# Designing a minibinder for an AsnC family regulator

The target is an AsnC family transcriptional regulator from Actinomycetes.

Target sequence: MPSSPDPVRPYASLDDTDRAILAELTMDGRLPNNALAERVGVAPSTCLARTRALRGCGAIRGFHAEVDPAAMGLPLQALISVRLSAHDRAVVDAFRARSVRLPGVVAVFHVAGADDYVLHVRAASADALRDFALDHLAVDPAVQHTQTSLIFEQVRGLG

Starting binder: SRKKRNKKLAKDIKEYIKSLEAALENPEEPLEIVRELLRAERGYLKFIKKQAGDDEELKKAVEEAEEKLKELEERLREKEREAEERQ

Predicted structure:
């Protein structure tokens, strides 16, 4: 059996109980094991073992607080579309490596279409967002074009 | 201006190389990740070197970064060999 962690069909062995556990924890990651077991219809010991297995195989990548960015002093959010001026593998890879480490970057998306990347960025103010673009994107000769779209609202989807 | 942009770029290159050295020395950074970072930076420096034109300060910064990167690449190979021997 190949040990590749990210094939086209990972997790084919997960059953309905596993998926129910994932669904419940997606909604409330601090749900106590006994409550989780009750909701998914299994014994608490089974629920605990299944949850540990889901973490061990990577189906649960972690537990994190969902925090209002305003509480962290970063109330402004934006998507910055980036078109690179060169598409050499090294230039593209360097941009990805640098962008994930930039302050305020929440996520980096490699996209299809006219642009190459979209950065999800949080900032303290409009001035800070402008400074982010000037300091980290406009300075880079590999960046040909950027376009910023402010995020007015982000609503969590349930799929 | 282009001259101001290049001065900042030269400074940023120097700072980023320091961050790559820190990543190499951090035992929690997977060596495969560090290898990708160094490879990407080497290609990026070659790209910037072509863009430098007659800007001697930027060219010097790139050349200094390339020398440091060579050192980091050698240290990475040593760490990779040590990790494989422990298998």
């Amino acid at each position: 059996m190949p040990s590749s962690p990210d094939p086209v069909r990972p997790y084919a062995s997960l059953d309905d109980t596993d998926r129910a556990i994932l669904a419940e924890l997606t909604m409330d990651g601090r749900l106590p094991n006994n409550a989780l077991a009750e909701r998914v219809g299994v014994a608490p010991s089974t629920c605990l073992a299944r949850t540990r297995a889901l973490r061990g195989c990577g189906a649960i990548r972690g537990f994190h607080a969902e925090v209002d960015p305003a509480a962290m002093g970063l109330p402004l959010q934006a998507l910055i579309s980036v078109r690179l001026s060169a598409h050499d593998r090294a230039v593209v890879d360097a941009f990805r490596a640098r962008s994930v480490r930039l302050p305020g970057v929440v996520a980096v998306f490699h996209v299809a279409g006219a642009d190459d990347y979209v950065l999800h960025v949080r900032a303290a103010s409009a001035d800070a967002l402008r400074d982010f673009a000037l300091d980290h994107l406009a300075v880079d000769p590999a960046v040909q074009h950027t376009q910023t779209s402010l995020i007015f609202e982000q609503v969590r989807g349930l799929g | 201006s282009r001259k101001k942009r290049n001065k900042k770029l030269a400074k940023d290159i120097k700072e980023y190389i320091k961050s790559l050295e820190a990543a190499l020395e951090n035992p929690e950074e997977p060596l495969e990740i560090v290898r990708e970072l160094l490879r990407a930076e080497r290609g990026y420096l070659k790209f910037i070197k072509k863009q430098a034109g007659d800007d001697e300060e930027l060219k010097k910064a790139v050349e200094e970064a390339e020398e440091k990167l060579k050192e980091l690449e050698e240290r990475l190979r040593e760490k990779e060999r040590e990790a494989e021997e422990r298998q």

Every structure and effect described here comes from computational prediction, not measurement.

## p.Leu37Ile + p.Tyr44Lys

Might this design be expected to bind more poorly than the template, the best binder so far?

Yes, far poorer binding is expected, with no reliable pose. In the binder's second helix, Leu37 rests on target Ala97, while Tyr44 lies against target Ala94, Arg98 and Asp140, hydrogen-bonding to the last. Lysine probably cannot replace that broad ring, though either swap could be responsible.

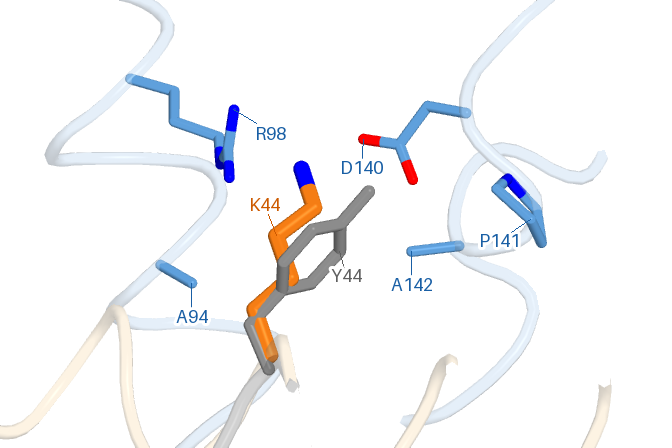
Binder p.Tyr44Lys overlaid on the template's pose, with the old side chain gray, the new one orange and target residues, including Ala94, Arg98 and Asp140, blue. Throughout, dashed lines are the polar contacts of just the one model drawn; the discussion ignores those that don't recur across predictions.

## p.Glu29Arg + p.Phe47Met

Would this design be predicted to bind less well than the template?

Yes, much less well, and its placement is uncertain. The binder's loop residue Glu29 grazes target Arg101, and Phe47 in its second helix covers target Ala86, Val91, Pro141 and Ala142. Charge repulsion from the new arginine, loss of the ring, or both could be at work.

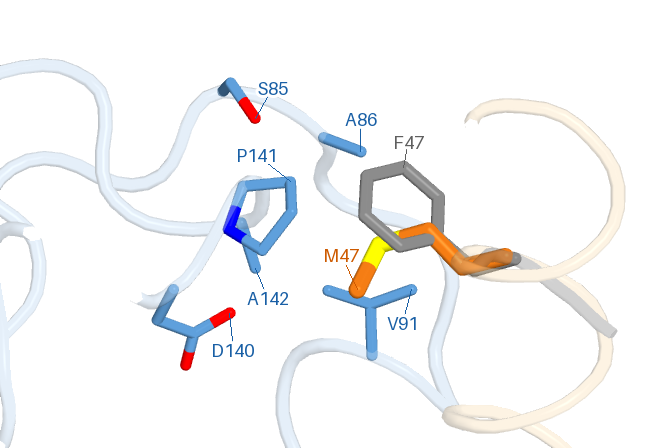
Binder p.Phe47Met overlaid on the template's pose near target Ala86, Val91, Pro141 and Ala142.

## p.Ala40Ile + p.Tyr44Lys

Would these swaps be a predicted gain or loss for binding?

A large loss, leaving no trustworthy pose. Binder Ala40, a helical turn from Tyr44, sits against target Asp93 and Ala94. Isoleucine may crowd that spot while lysine gives up the tyrosine's packing, but this design cannot separate the effects.

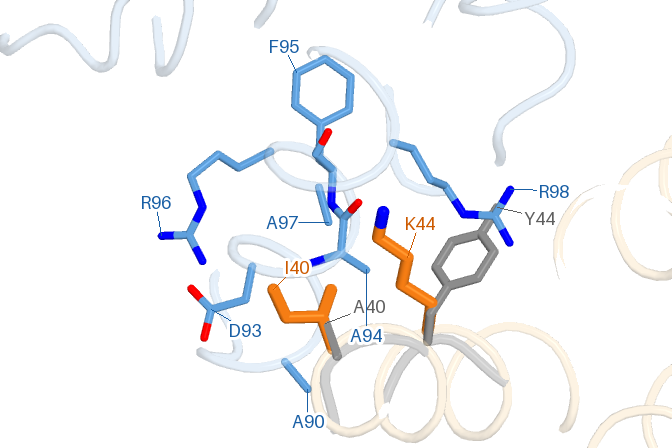
Binder p.Ala40Ile + p.Tyr44Lys overlaid on the template's pose near target Asp93, Ala94 and Arg98.

## p.Ala40Ser

Does this swap strengthen the binder's modelled hold on the target?

No, predicted binding gets far weaker, and no dependable pose emerges. Serine adds only a hydroxyl to the methyl that meets target Asp93 and Ala94. The site may lack room even for that, or leave the polar group without a partner.

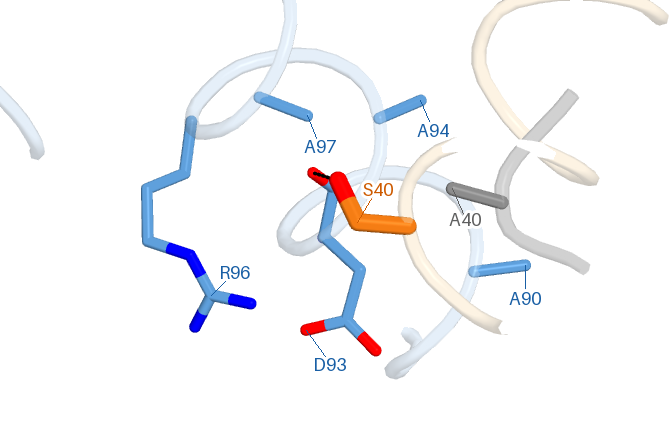
Binder p.Ala40Ser beside target Asp93 and Ala94.

## p.Ala40Ile

Would this swap alone make a stronger or weaker predicted candidate?

Far weaker, it seems, again without a reliable pose. Isoleucine is nonpolar like alanine, so its branched bulk against target Asp93 and Ala94 is the likelier problem. This swap suffices for a large loss even with binder Tyr44 intact.

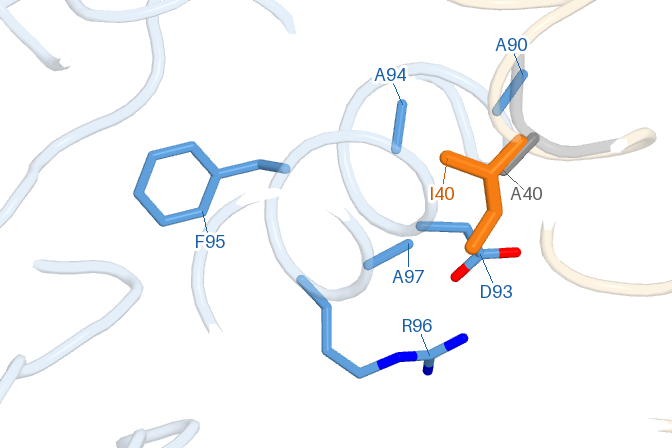
Binder p.Ala40Ile overlaid on the template's pose near target Asp93 and Ala94.

## p.Ala40Phe

If we make this swap, do we lose predicted affinity?

Yes, it falls sharply, and the binder has no clear placement. Polar, branched and aromatic replacements all fare badly, suggesting that the binder's helix lies too close to target Asp93 and Ala94 for anything larger than alanine.

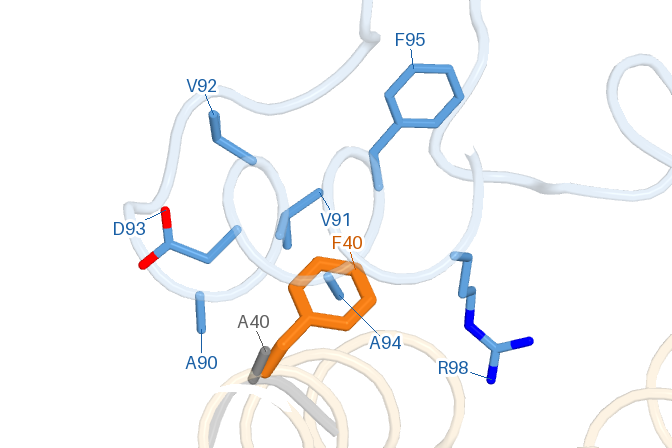
Binder p.Ala40Phe overlaid on the template's pose near target Asp93 and Ala94.

## p.Asp12Glu

Might this design be expected to bind more poorly?

No; binding should be similar, and the template stays. Asp12, in the binder's first helix, only brushes target Asp135 and Val139, whereas the longer glutamate hydrogen-bonds to target His136. Binder Lys8 loses contact with target Asp135, however, and binder Glu41 loses its salt bridge to target Arg98, perhaps cancelling the benefit.

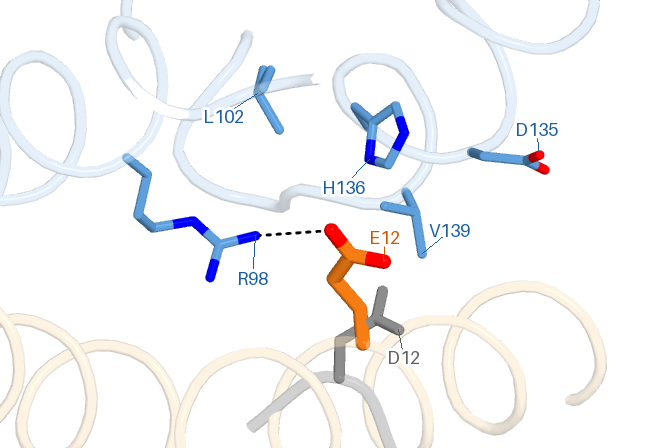
Binder p.Asp12Glu near target Asp135, His136 and Val139.

## p.Leu37Ser

Would this design be predicted to bind less well than the template?

No, it would bind far better, and it becomes the template. Leucine's packing on target Ala97 gives way to a serine hydrogen bond with target Arg101. Binder Tyr16 now lies against that arginine and hydrogen-bonds to the target's Ala97 backbone, while binder Asp12 forms a salt bridge with target Arg98.

Binder Lys8, Ala40 and Phe47 lose contact with target Asp135, Ala94 and Ala86, respectively. The small polar side chain plausibly lets the binder settle toward the arginines, outweighing those losses.

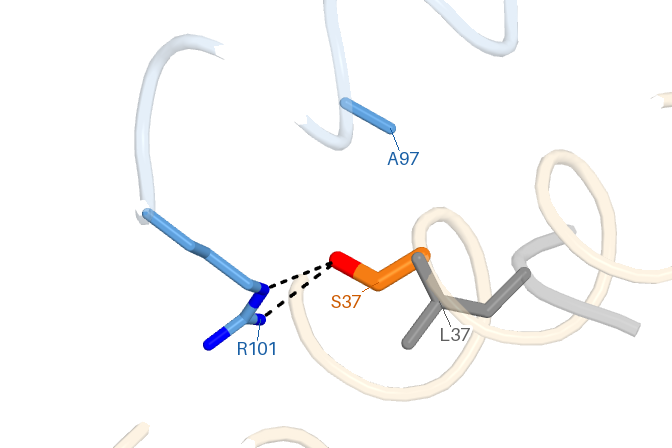
Binder p.Leu37Ser beside target Ala97 and Arg101.

## p.Tyr16Lys

Would this swap be a predicted gain or loss?

A large loss, with no convincing pose. Tyr16, in the binder's first helix, packs against target Arg98 and Arg101 and bonds to the target's Ala97 backbone. Aromatic rings pair well with arginine, whereas lysine brings a positive charge that these neighbors probably repel.

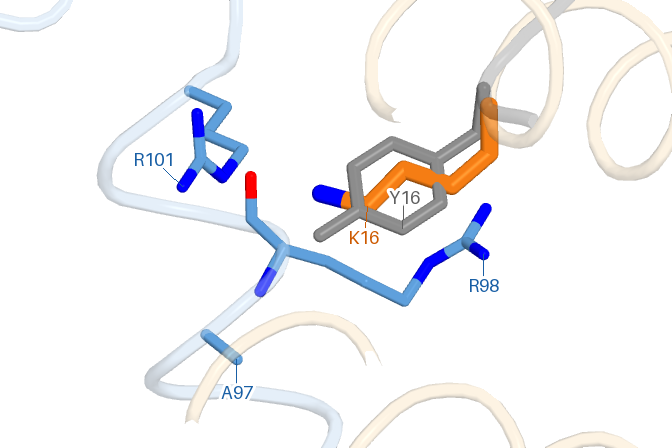
Binder p.Tyr16Lys overlaid on the template's pose near target Ala97, Arg98 and Arg101.

## p.Ala40Val + p.Tyr44Asp

Do these swaps strengthen the modelled hold on the target?

No, predicted binding gets far weaker, and the pose is unresolved. Valine adds bulk where binder Ala40 meets target Asp93. Aspartate removes the ring lying on target Ala94 and Arg98 and puts a like charge near target Asp140. Either could explain the loss.

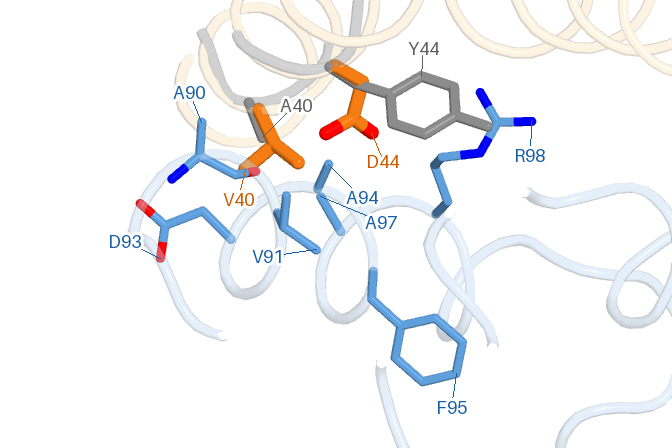
Binder p.Ala40Val + p.Tyr44Asp overlaid on the template's pose near target Asp93, Ala94 and Arg98.

## p.Asp12Gln + p.Phe47Trp

Would this design be a stronger or weaker predicted candidate?

Stronger, it seems, and both swaps enter the template. Binder Asp12's salt bridge to target Arg98 and hydrogen bond to target His136 disappear, leaving glutamine only skimming the surface. Tryptophan keeps phenylalanine's contacts with target Val91, Pro141 and Ala142. Its larger ring may cover that nonpolar patch better, but the contacts do not explain the gain, and neither swap can be credited alone.

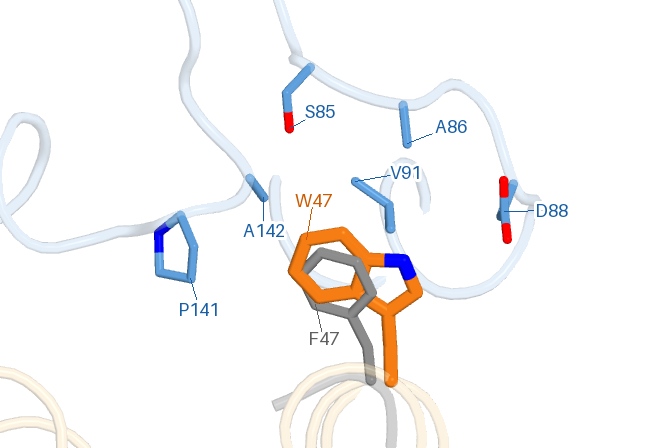
Binder p.Phe47Trp beside target Val91, Pro141 and Ala142.

## p.Leu20Ala + p.Trp47Asp

If we make these swaps, do we lose predicted affinity?

Yes, it falls steeply, with no credible pose. Alanine shortens Leu20, which reaches from the binder's first helix to target Arg101. Aspartate replaces the ring covering target Val91, Pro141 and Ala142 with a charge that seems ill suited there. Both may contribute.

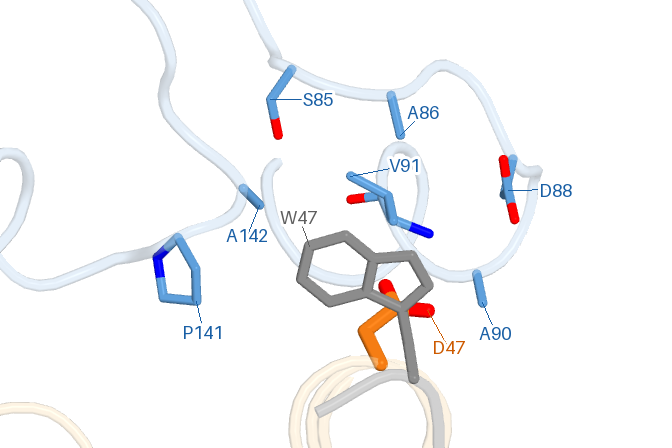
Binder p.Trp47Asp overlaid on the template's pose near target Val91, Pro141 and Ala142.

## p.Tyr16Arg

Might this design be expected to bind more poorly?

Yes, much poorer binding is expected. Tyrosine rests on target Arg98 and Arg101; arginine keeps only the Arg98 contact, bringing like charges together. Binder Glu41 and Tyr44 also lose their interactions with Arg98. As with lysine, positive charge appears to disrupt this region.

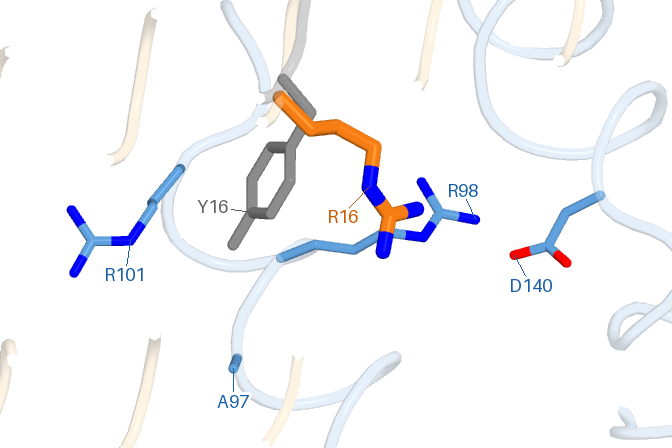
Binder p.Tyr16Arg near target Arg98 and Arg101.

## p.Tyr16Phe + p.Glu41Tyr

Would this design be predicted to bind less well than the template?

Yes, less well. Phenylalanine preserves the packing on target Arg98 and Arg101 and adds target Ala97. In the binder's second helix, however, Glu41's salt bridge to Arg98 gives way to a tyrosine that scarcely reaches target Ala94. Binder Tyr44 loses Arg98 too, although binder Gln12 gains it and Ala40 regains Ala94. The missing salt bridge is a plausible cause, but is not isolated.

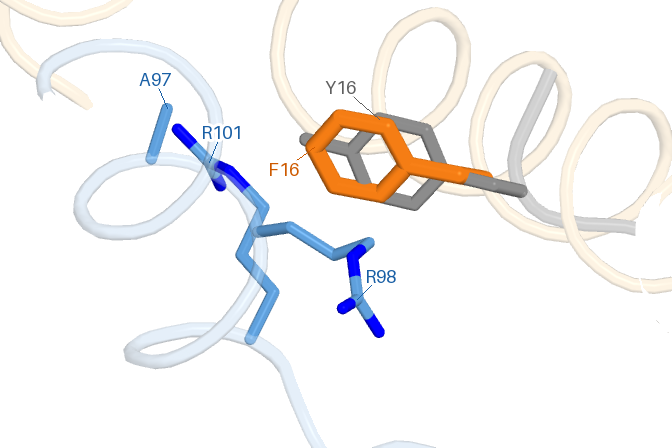
Binder p.Tyr16Phe beside target Ala97, Arg98 and Arg101.

## p.Gln12Tyr

Would this swap be a predicted gain or loss?

Neither one, so glutamine stays. Binder Gln12 lightly touches target Asp135, His136 and Val139, while tyrosine packs against target Arg98, His136 and Val139. Added contact brings no evident benefit, suggesting a tolerant position.

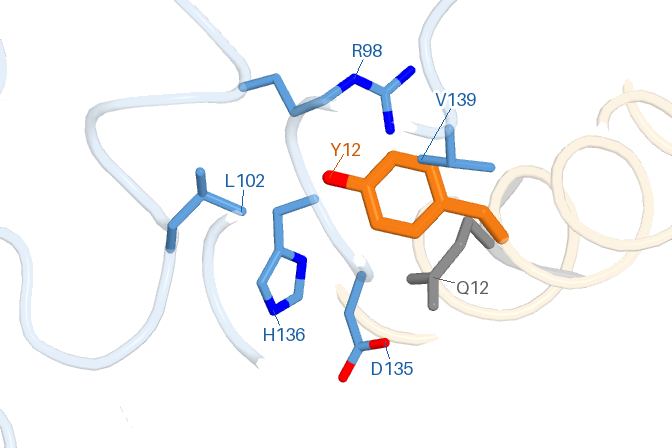
Binder p.Gln12Tyr near target Arg98, His136 and Val139.

## p.Arg5Tyr + p.Ile13Val

Do these swaps in the binder's first helix strengthen its modelled hold?

No, predicted binding gets weaker. Binder Arg5 lies along target Val139 and Pro141, but tyrosine retains only Val139. Valine drops Ile13's faint contact with target Arg98. Binder Lys8 gains a salt bridge to target Asp135, while binder Ile48 leaves Pro141. Uncovering that proline may matter, though the swaps' separate effects are unknown.

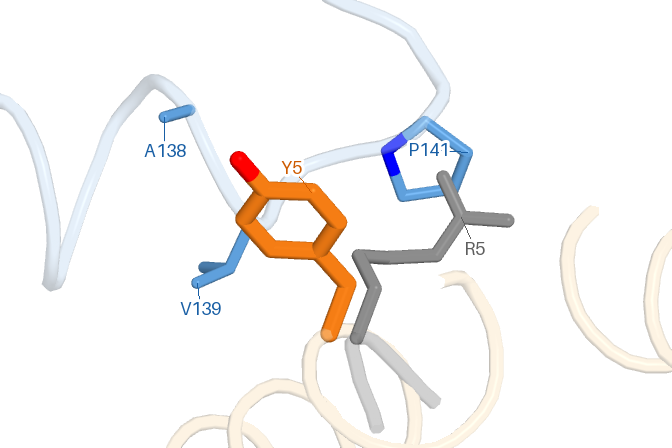
Binder p.Arg5Tyr beside target Val139 and Pro141.

## p.Leu20Gln

Would this design be a stronger or weaker predicted candidate?

Weaker, it seems. Binder Leu20 packs against target Arg101, which glutamine hardly reaches. Although arginine is charged, its long carbon chain offers a nonpolar surface that leucine probably suits better.

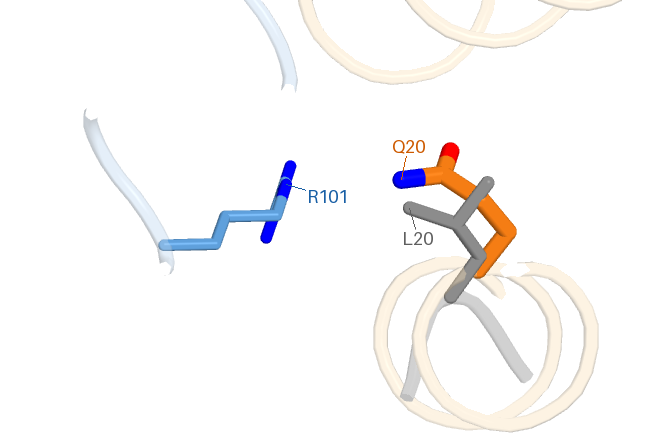
Binder p.Leu20Gln beside target Arg101.

## p.Asp12Gln + p.Leu37Ser + p.Phe47Trp

The best design overall carries these swaps. It is predicted to bind far better than the starting binder, with a confidently modelled interface.

Final binder: SRKKRNKKLAKQIKEYIKSLEAALENPEEPLEIVRESLRAERGYLKWIKKQAGDDEELKKAVEEAEEKLKELEERLREKEREAEERQ

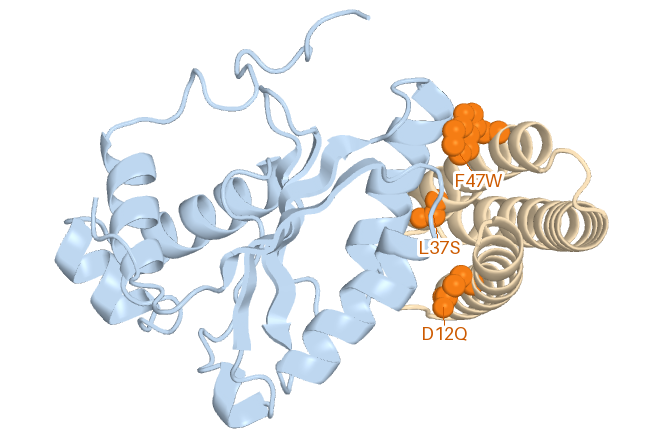
The final complex, with the target pale blue, the binder pale orange and side chains differing from the start as orange spheres.

## What the target wants from a binder

Around target Arg98 and Arg101, the predictions favor an aromatic ring at binder position 16, nonpolar leucine at 20 and a small hydrogen-bonding serine at 37, the clearest single improvement. Binder Glu41 and Glu29 supply salt bridges to Arg98 and Arg101, respectively.

Against target Asp93, they favor alanine at binder position 40, beside a salt bridge from binder Arg39. Large rings appear to suit positions 44 and 47, though neither was swapped alone: binder Tyr44 spans target Ala94, Arg98 and Asp140, and binder Trp47 covers target Val91, Pro141 and Ala142. Binder Arg5, Leu9 and Ile48 also enclose that proline, while position 12 tolerates varied side chains.

The predictions argue against positive charge at binder position 16, glutamine at 20 and anything larger than alanine at 40, and more tentatively against removing Glu41's charge or the rings at 44 and 47.